Side-chain replacements in a nanobody modelled against a carrier domain

A serine at the start of a helix, set between an aspartate and a leucine, is the signature residue of this target, a carrier domain-containing protein from Verrucomicrobiota. In carrier domains, such a serine typically bears the phosphopantetheine arm. The binder is a nanobody (VHH) of 115 residues. All structures and binding effects described here are inferred by computation rather than observed.

Target sequence: MTTPTKGKTETVRRLILATLPEATGDNPPIFGAGAPLDSLGLVNFLADLEYRLTEELGREIVLASDRAMSQGRSPFRDVASLTDYIVELLAE

Starting nanobody sequence: EVQLVESGGGLVQTGDSLRLSCAASGSTDIILLMAWFRQAPGKQRELVARVTYLGEISYADFAKVRFTISRDTAKQTVYLQMSSLRPEDTAVYYCAVWLGDGSYWGQGTQVTVSS

Co-folded model of the target and the binder:
């Protein structure tokens, strides 16, 4: 009955990269030191990504949630961290 | 770098109201989420209420009737209006904010509700 995590991981990663089209490399940074987005850019990116996730997966997703606050490291630092965070949100 | 200044706690009686406030300063980044948590003696810290940068609000079940969260974006300040207080609301109340690079926590303010 469990949904394969690898399939969701690839879908989530694809949607993130579609929302961050100038990103290059295996693990592009998103927000933080040396990353391309400033605070306003992050807000816009999260809103666009939430829309894409809702359209693709049929679920309303809130990325800036209290769950992100309880993590030791920001899930918005890079593509890999954000992918893992979203996959975890979807599994609940 | 981000500084959180909490105020408004204290000792009150059952049925009283209190308003907690928490002002954030020291960063020009947009605060994505502001929240109140509480921790009663011998219990785990629990969410009371949160408000996102889009104005979306969520409450814990115990809070949704008696407590109201609000924010003043111009002052970077979050408030918790607590009404009809009960002894079981006795706890240290923590302000927390999230800037996208991580979360930042206040020192906590004690709320004590006597019978």
């Amino acid at each position: 009955m469990t949904t394969p995590t690898k399939g969701k991981t690839e879908t989530v990663r694809r949607l993130i990269l579609a929302t961050l089209p100038e990103a290059t490399g295996d693990n592009p940074p998103i927000f933080g030191a040396g990353a391309p987005l400033d605070s306003l850019g992050l807000v816009n990116f999260l809103a666009d990504l939430e829309y894409r996730l809702t359209e693709e997966l049929g679920r309303e997703i809130v990325l800036a949630s209290d769950r992100a606050m309880s993590q030791g490291r920001s899930p918005f630092r890079d593509v890999a961290s954000l992918t893992d965070y979203i996959v975890e949100l979807l599994a609940e | 770098e981000v500084q959180l200044v909490e105020s408004g706690g204290g000792l009150v009686q059952t049925g009283d109201s209190l308003r907690l406030s928490c002002a954030a300063s020291g960063s020009t980044d947009i605060i994505l989420l502001m929240a109140w948590f509480r921790q009663a003696p011998g219990k785990q810290r629990e969410l009371v209420a949160r408000v996102t940068y889009l104005g979306e609000i969520s409450y814990a079940d115990f809070a949704k009737v008696r407590f109201t969260i609000s924010r003043d974006t111009a002052k970077q300040t979050v408030y918790l209006q607590m009404s009809s207080l009960r002894p079981e609301d006795t706890a240290v109340y923590y302000c927390a904010v999230w800037l996208g690079d991580g979360s930042y926590w206040g020192q906590g303010t004690q709320v004590t509700v006597s019978s």

Residues are numbered sequentially along each chain, without an antibody numbering scheme. Replacements are always in the binder, and each variant is compared with the parent, meaning the best design so far. The starting design has no reliable modelled position on the target, so its residues cannot be assigned contacts.

The first variant carries L33F, which puts an aromatic ring in place of a CDR1 leucine. In the prediction, it appears to compromise binding. The variant is no more reliably placed than the parent, so no contact accounts for the difference.

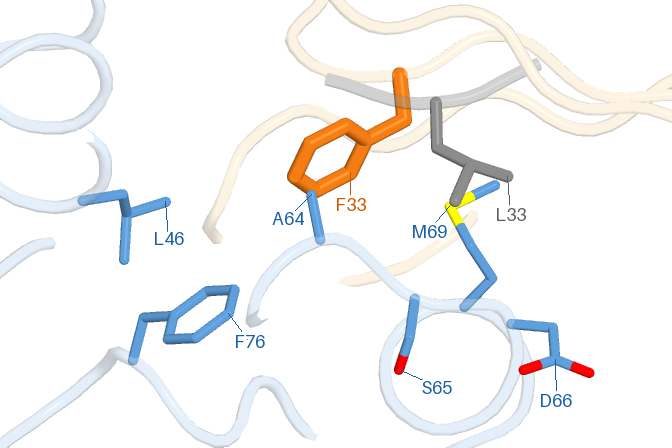
L33F near target S65, D66 and M69, with the old side chain in gray, the new one in orange and target residues in blue. Here and below, any dashes link polar atoms that lie close in one sampled model; the text counts only contacts that most of the models share.

The next variant combines E56Y in CDR2 with A96L in CDR3, removing a charge and enlarging a small side chain. Predicted binding is diminished by the pair. Its position on the target remains uncertain, and the two effects cannot be separated.

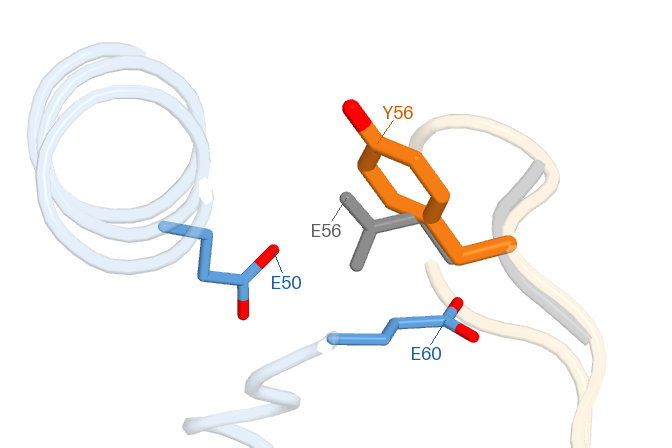
E56Y near target E50 and E60, with the old binder laid onto the new pose.

L32F in CDR1 and Y53R in CDR2 together add a ring to one loop and trade a ring for a positive charge in the other. They are expected to make the nanobody bind the target less well. Again, there is no dependable interface from which to read a cause.

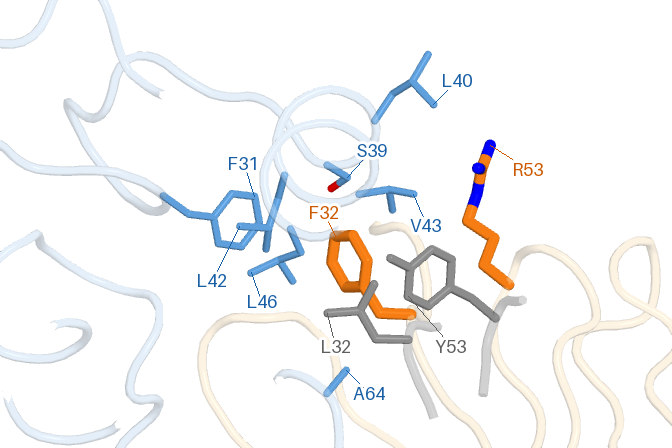
L32F and Y53R, with target F31, L42, V43 and L46 among the residues drawn.

G100F gives a CDR3 glycine a large side chain. Relative to the parent, the result is a poorer predicted binder, still without a settled pose. Glycine permits backbone conformations that phenylalanine disfavors, which may matter in this loop, but no contacts are available to support the idea.

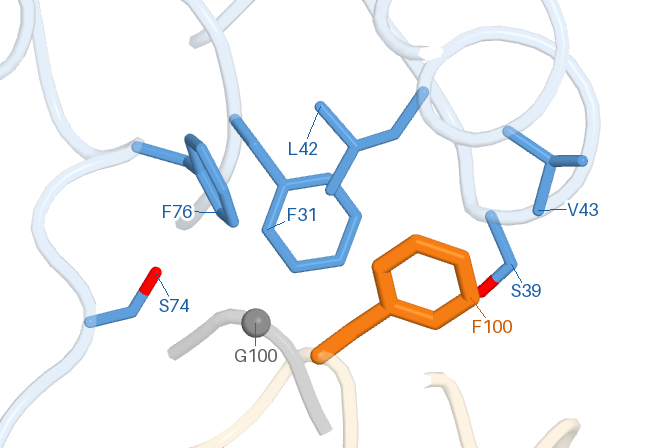
G100F near target F31, S74 and F76.

L54W enlarges a CDR2 leucine, while D101T, in the same variant, removes a negative charge from CDR3. The pair greatly improves predicted affinity, and this variant becomes the parent. The nanobody now has a well-defined position, with W54 lying against target V43 and L46 and T101 against target F31. A broad indole plausibly covers those aliphatic helix residues well, and threonine should be easier than aspartate to bury beside a phenyl ring. Neither replacement can be credited alone.

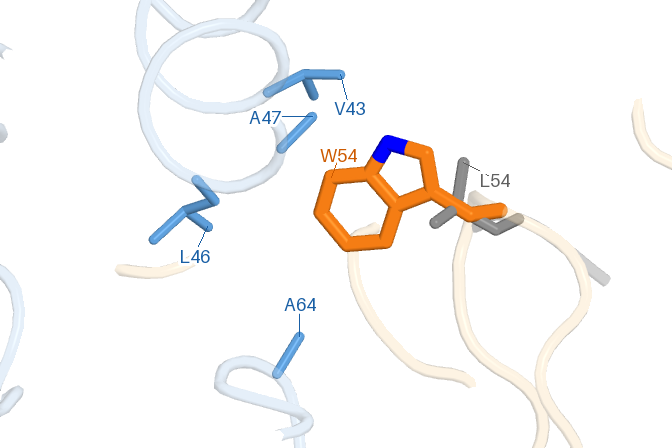
L54W near target V43, L46, A47 and A64.

D29L and L32K both alter CDR1, where D29 rests against target S39 and L32 against target L42 and F76. Their computed effect on binding is to weaken it sharply, and the defined pose disappears. Placing a charged lysine among hydrophobic side chains is a likely cost, although losing the polar aspartate beside the serine may also contribute.

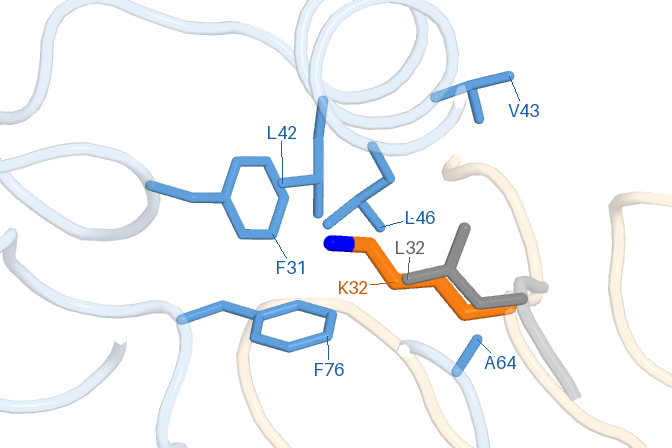
L32K near target L42, L46 and F76, with the variant laid onto the earlier design's pose.

S103Y replaces a CDR3 serine that only grazes target M69. In the prediction, it appears to compromise binding severely, leaving no reliable pose. A light contact need not imply spare room, and the tyrosine ring may be too large for the space beside the methionine.

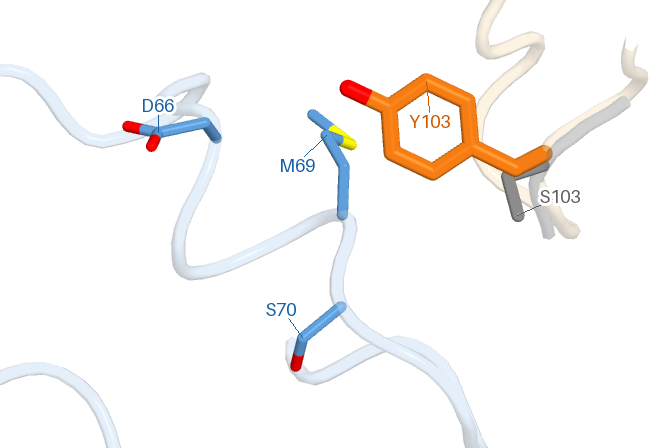
S103Y near target D66, M69 and S70.

R50K exchanges one basic residue for another in CDR2, where the arginine lies against target S65 and forms a salt bridge with target D66. Predicted binding is diminished by it. The lysine keeps the salt bridge and packs against D66, but no longer meets S65. Elsewhere, binder W98 gains contact with target P75, and binder S103 forms a hydrogen bond to the backbone of target M69, yet these do not compensate. Charge alone seems insufficient, perhaps because arginine's broad guanidinium group can engage both neighboring target residues.

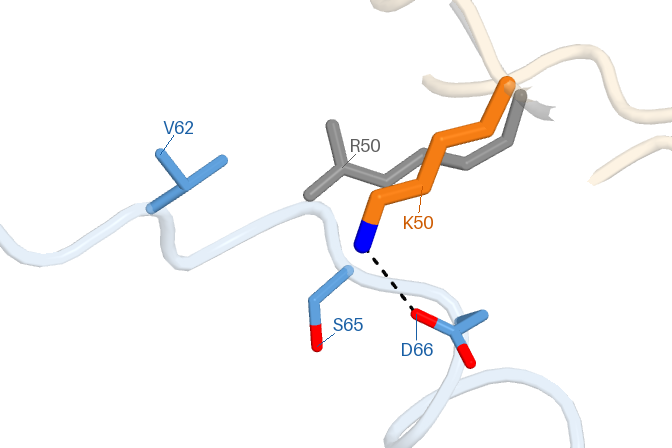
R50K near target V62, S65 and D66.

I30T concerns a CDR1 isoleucine whose backbone forms a hydrogen bond with target S39, and which packs against target S39, L40 and V43. The replacement is expected to make the nanobody bind far less well, and its placement becomes uncertain. Threonine retains the backbone groups and the branched shape, but is shorter and more polar. The loss therefore probably reflects poorer hydrophobic cover over L40 and V43.

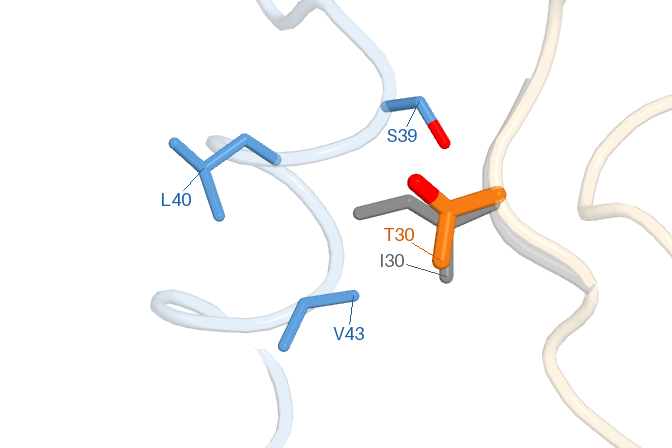
I30T near target S39, L40 and V43, with the variant laid onto the earlier design's pose.

L33F and L99F together turn two leucines into phenylalanines. In the parent, L33 in CDR1 sits against target S65 and M69, while L99 in CDR3 just brushes target F31. Relative to that parent, the variant is a much poorer predicted binder, with no dependable pose. Either ring could crowd the interface, and this comparison cannot distinguish them.

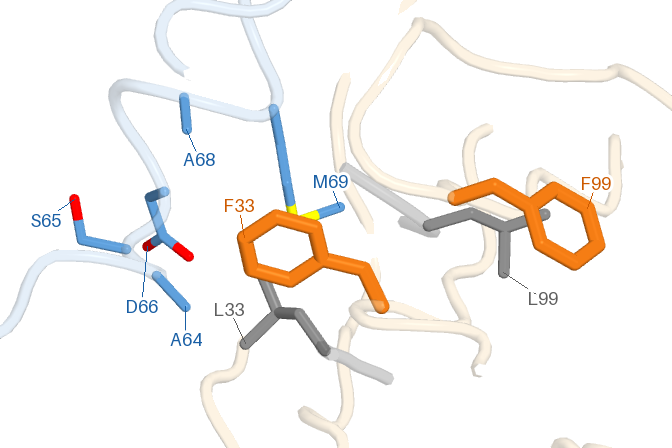
L33F and L99F, with target S65, D66 and M69 among the residues drawn.

W54L restores the original CDR2 leucine, and T101F accompanies it in CDR3. The outgoing tryptophan contacts target V43 and L46, and the outgoing threonine contacts target F31. The pair greatly weakens predicted affinity, and the pose is lost. This is consistent with a need for tryptophan's larger surface at position 54, but a poorly fitting ring at position 101 could also explain it.

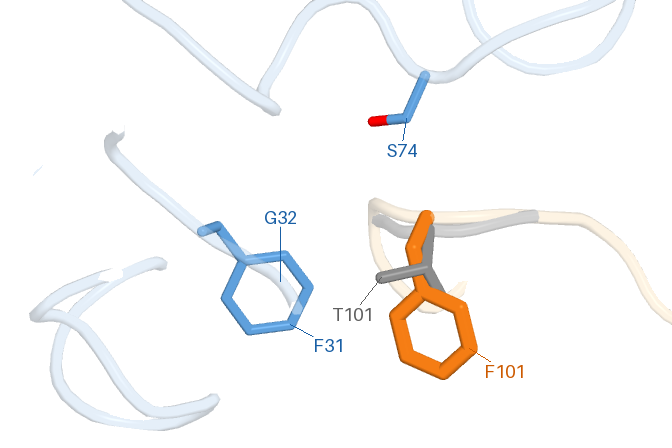
T101F near target F31, G32 and S74.

L33F is next made alone in the current parent, replacing the leucine that meets target S65 and M69. Its computed effect on binding is to weaken it greatly, again without a reliable pose. This replacement is thus sufficient for a large loss, and the effect of L99F remains unknown. Every variant containing F33 fares worse than its parent, suggesting that the position accommodates a branched aliphatic chain better than a rigid ring.

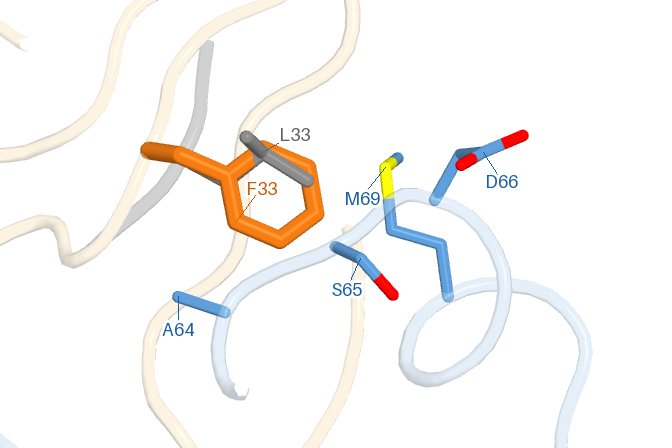
L33F near target A64, S65, D66 and M69.

Y53K replaces a CDR2 tyrosine that lies against target V43. In the prediction, it appears to compromise binding heavily, and the nanobody can no longer be placed with confidence. Valine offers a nonpolar surface for a ring but nothing to balance a charge. The earlier variant containing Y53R agrees with this reading, although it also carried L32F.

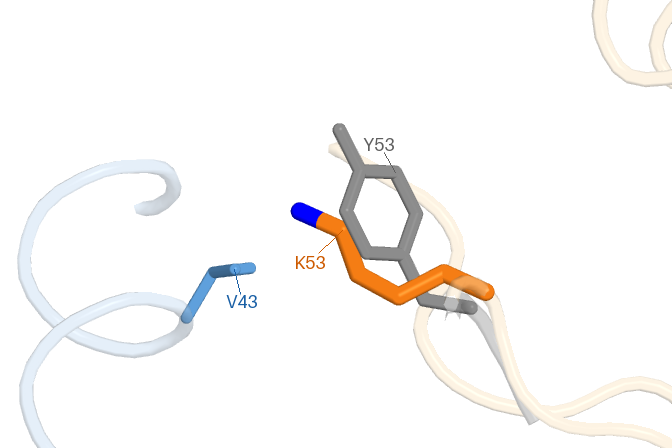
Y53K near target V43, with the variant laid onto the earlier design's pose.

T52R lengthens a CDR2 residue that makes only faint contact with target V62 and A64. Predicted binding is essentially unaffected, and the parent is retained. The arginine packs against both residues and forms a salt bridge with target E50. Binder W54 gains contact with target A47 and A64, while binder L32 gains target V43 and loses target F76. The cost of desolvating the charges, or the shift at L32, may offset the new interactions.

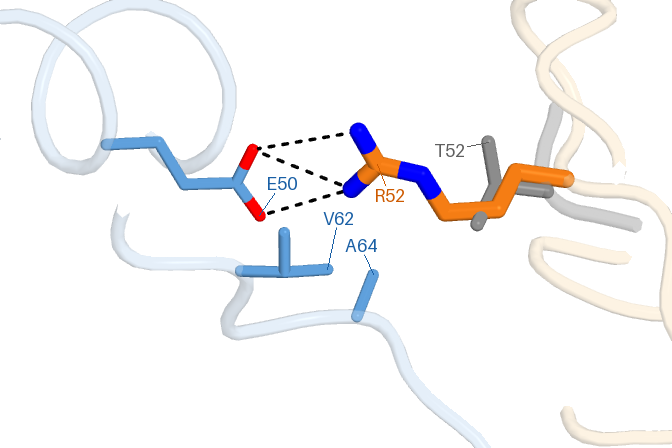
T52R near target E50, V62 and A64.

T101M replaces the CDR3 threonine that touches target F31. It is expected to make the nanobody bind the target far better, and the variant becomes the parent. The methionine keeps F31 and extends to target G32, S74 and R77. Binder L33 and R50 gain packing against target D66, and binder L32 exchanges target L42 for A64. A long, flexible, nonpolar chain can plausibly follow this loop surface beyond the reach of threonine. Flexibility may also distinguish it from phenylalanine, which was tried here only alongside W54L.

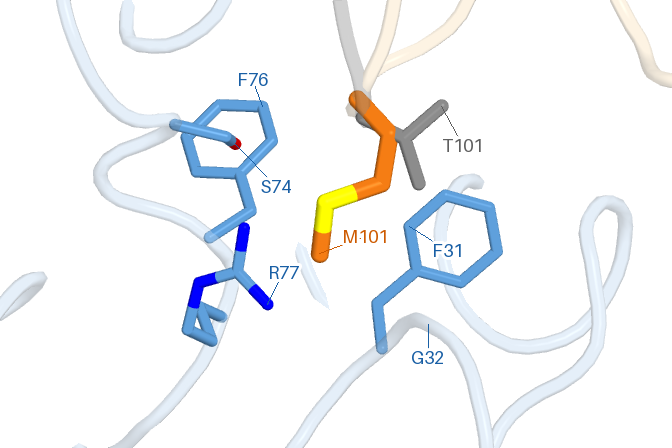
T101M near target F31, G32, S74 and R77.

W98L reduces a CDR3 tryptophan that contacts target A64, A68, M69, P75 and F76. Relative to the parent, it gives a better predicted binder and is carried forward. The leucine retains all these partners except P75. Binder L32 moves from target A64 to L46, while binder E56 loses target V62 and binder M101 loses target S74. The improvement does not come with a longer list of contacts, and may instead reflect an easier fit of the smaller side chain.

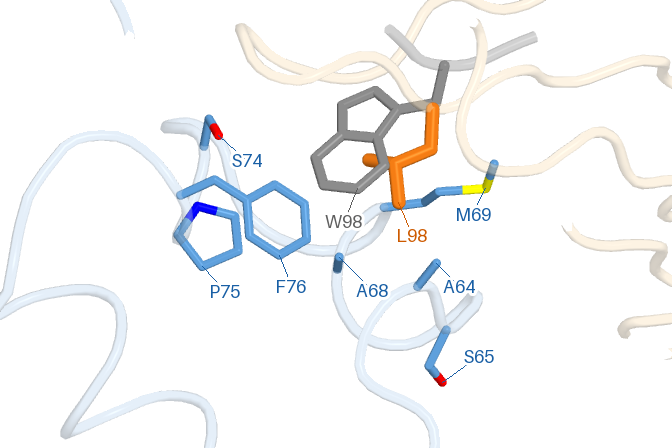
W98L near target A64, A68, M69, P75 and F76.

This last variant is the best design overall. It differs from the start by L54W, W98L and D101M, the last reached through threonine, and it has a confidently modelled interface and far better predicted binding.

Final nanobody sequence: EVQLVESGGGLVQTGDSLRLSCAASGSTDIILLMAWFRQAPGKQRELVARVTYWGEISYADFAKVRFTISRDTAKQTVYLQMSSLRPEDTAVYYCAVLLGMGSYWGQGTQVTVSS

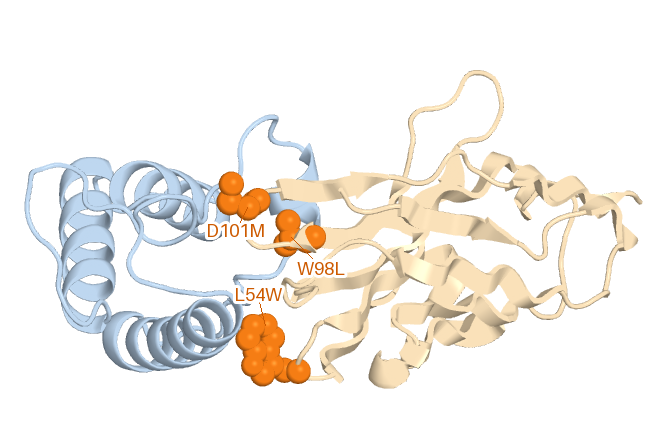
The whole final complex, with the target in pale blue, the binder in pale orange and the side chains that differ from the start as orange spheres.

Taken together, the predictions favor a largely hydrophobic binding surface held by selected polar interactions. Along the target helix running from S39 to L46, they favor isoleucine at binder position 30, whose backbone also bonds to S39, and aromatic residues at 53 and 54 over V43 and L46. Leucine at 32 meets target L46 and F76. The evidence for positions 32 and 54 comes from paired replacements and is correspondingly less direct.

Around target M69, the predictions favor modest side chains: leucine at binder positions 33 and 98 and serine at 103, with binder A35, A96 and framework F37 completing the surroundings. Arginine is preferred to lysine at 50, where it forms a hydrogen bond with target S65 and a salt bridge with target D66. Against the target loops, binder G100 makes a backbone hydrogen bond to S74, and methionine at 101 covers F31 and G32. The modelled results argue against large rings at 33, 100 and 103, and against polar or charged replacements at 30, 53 and probably 32. They also give no reason to expect that an added salt bridge to target E50 is enough to strengthen binding.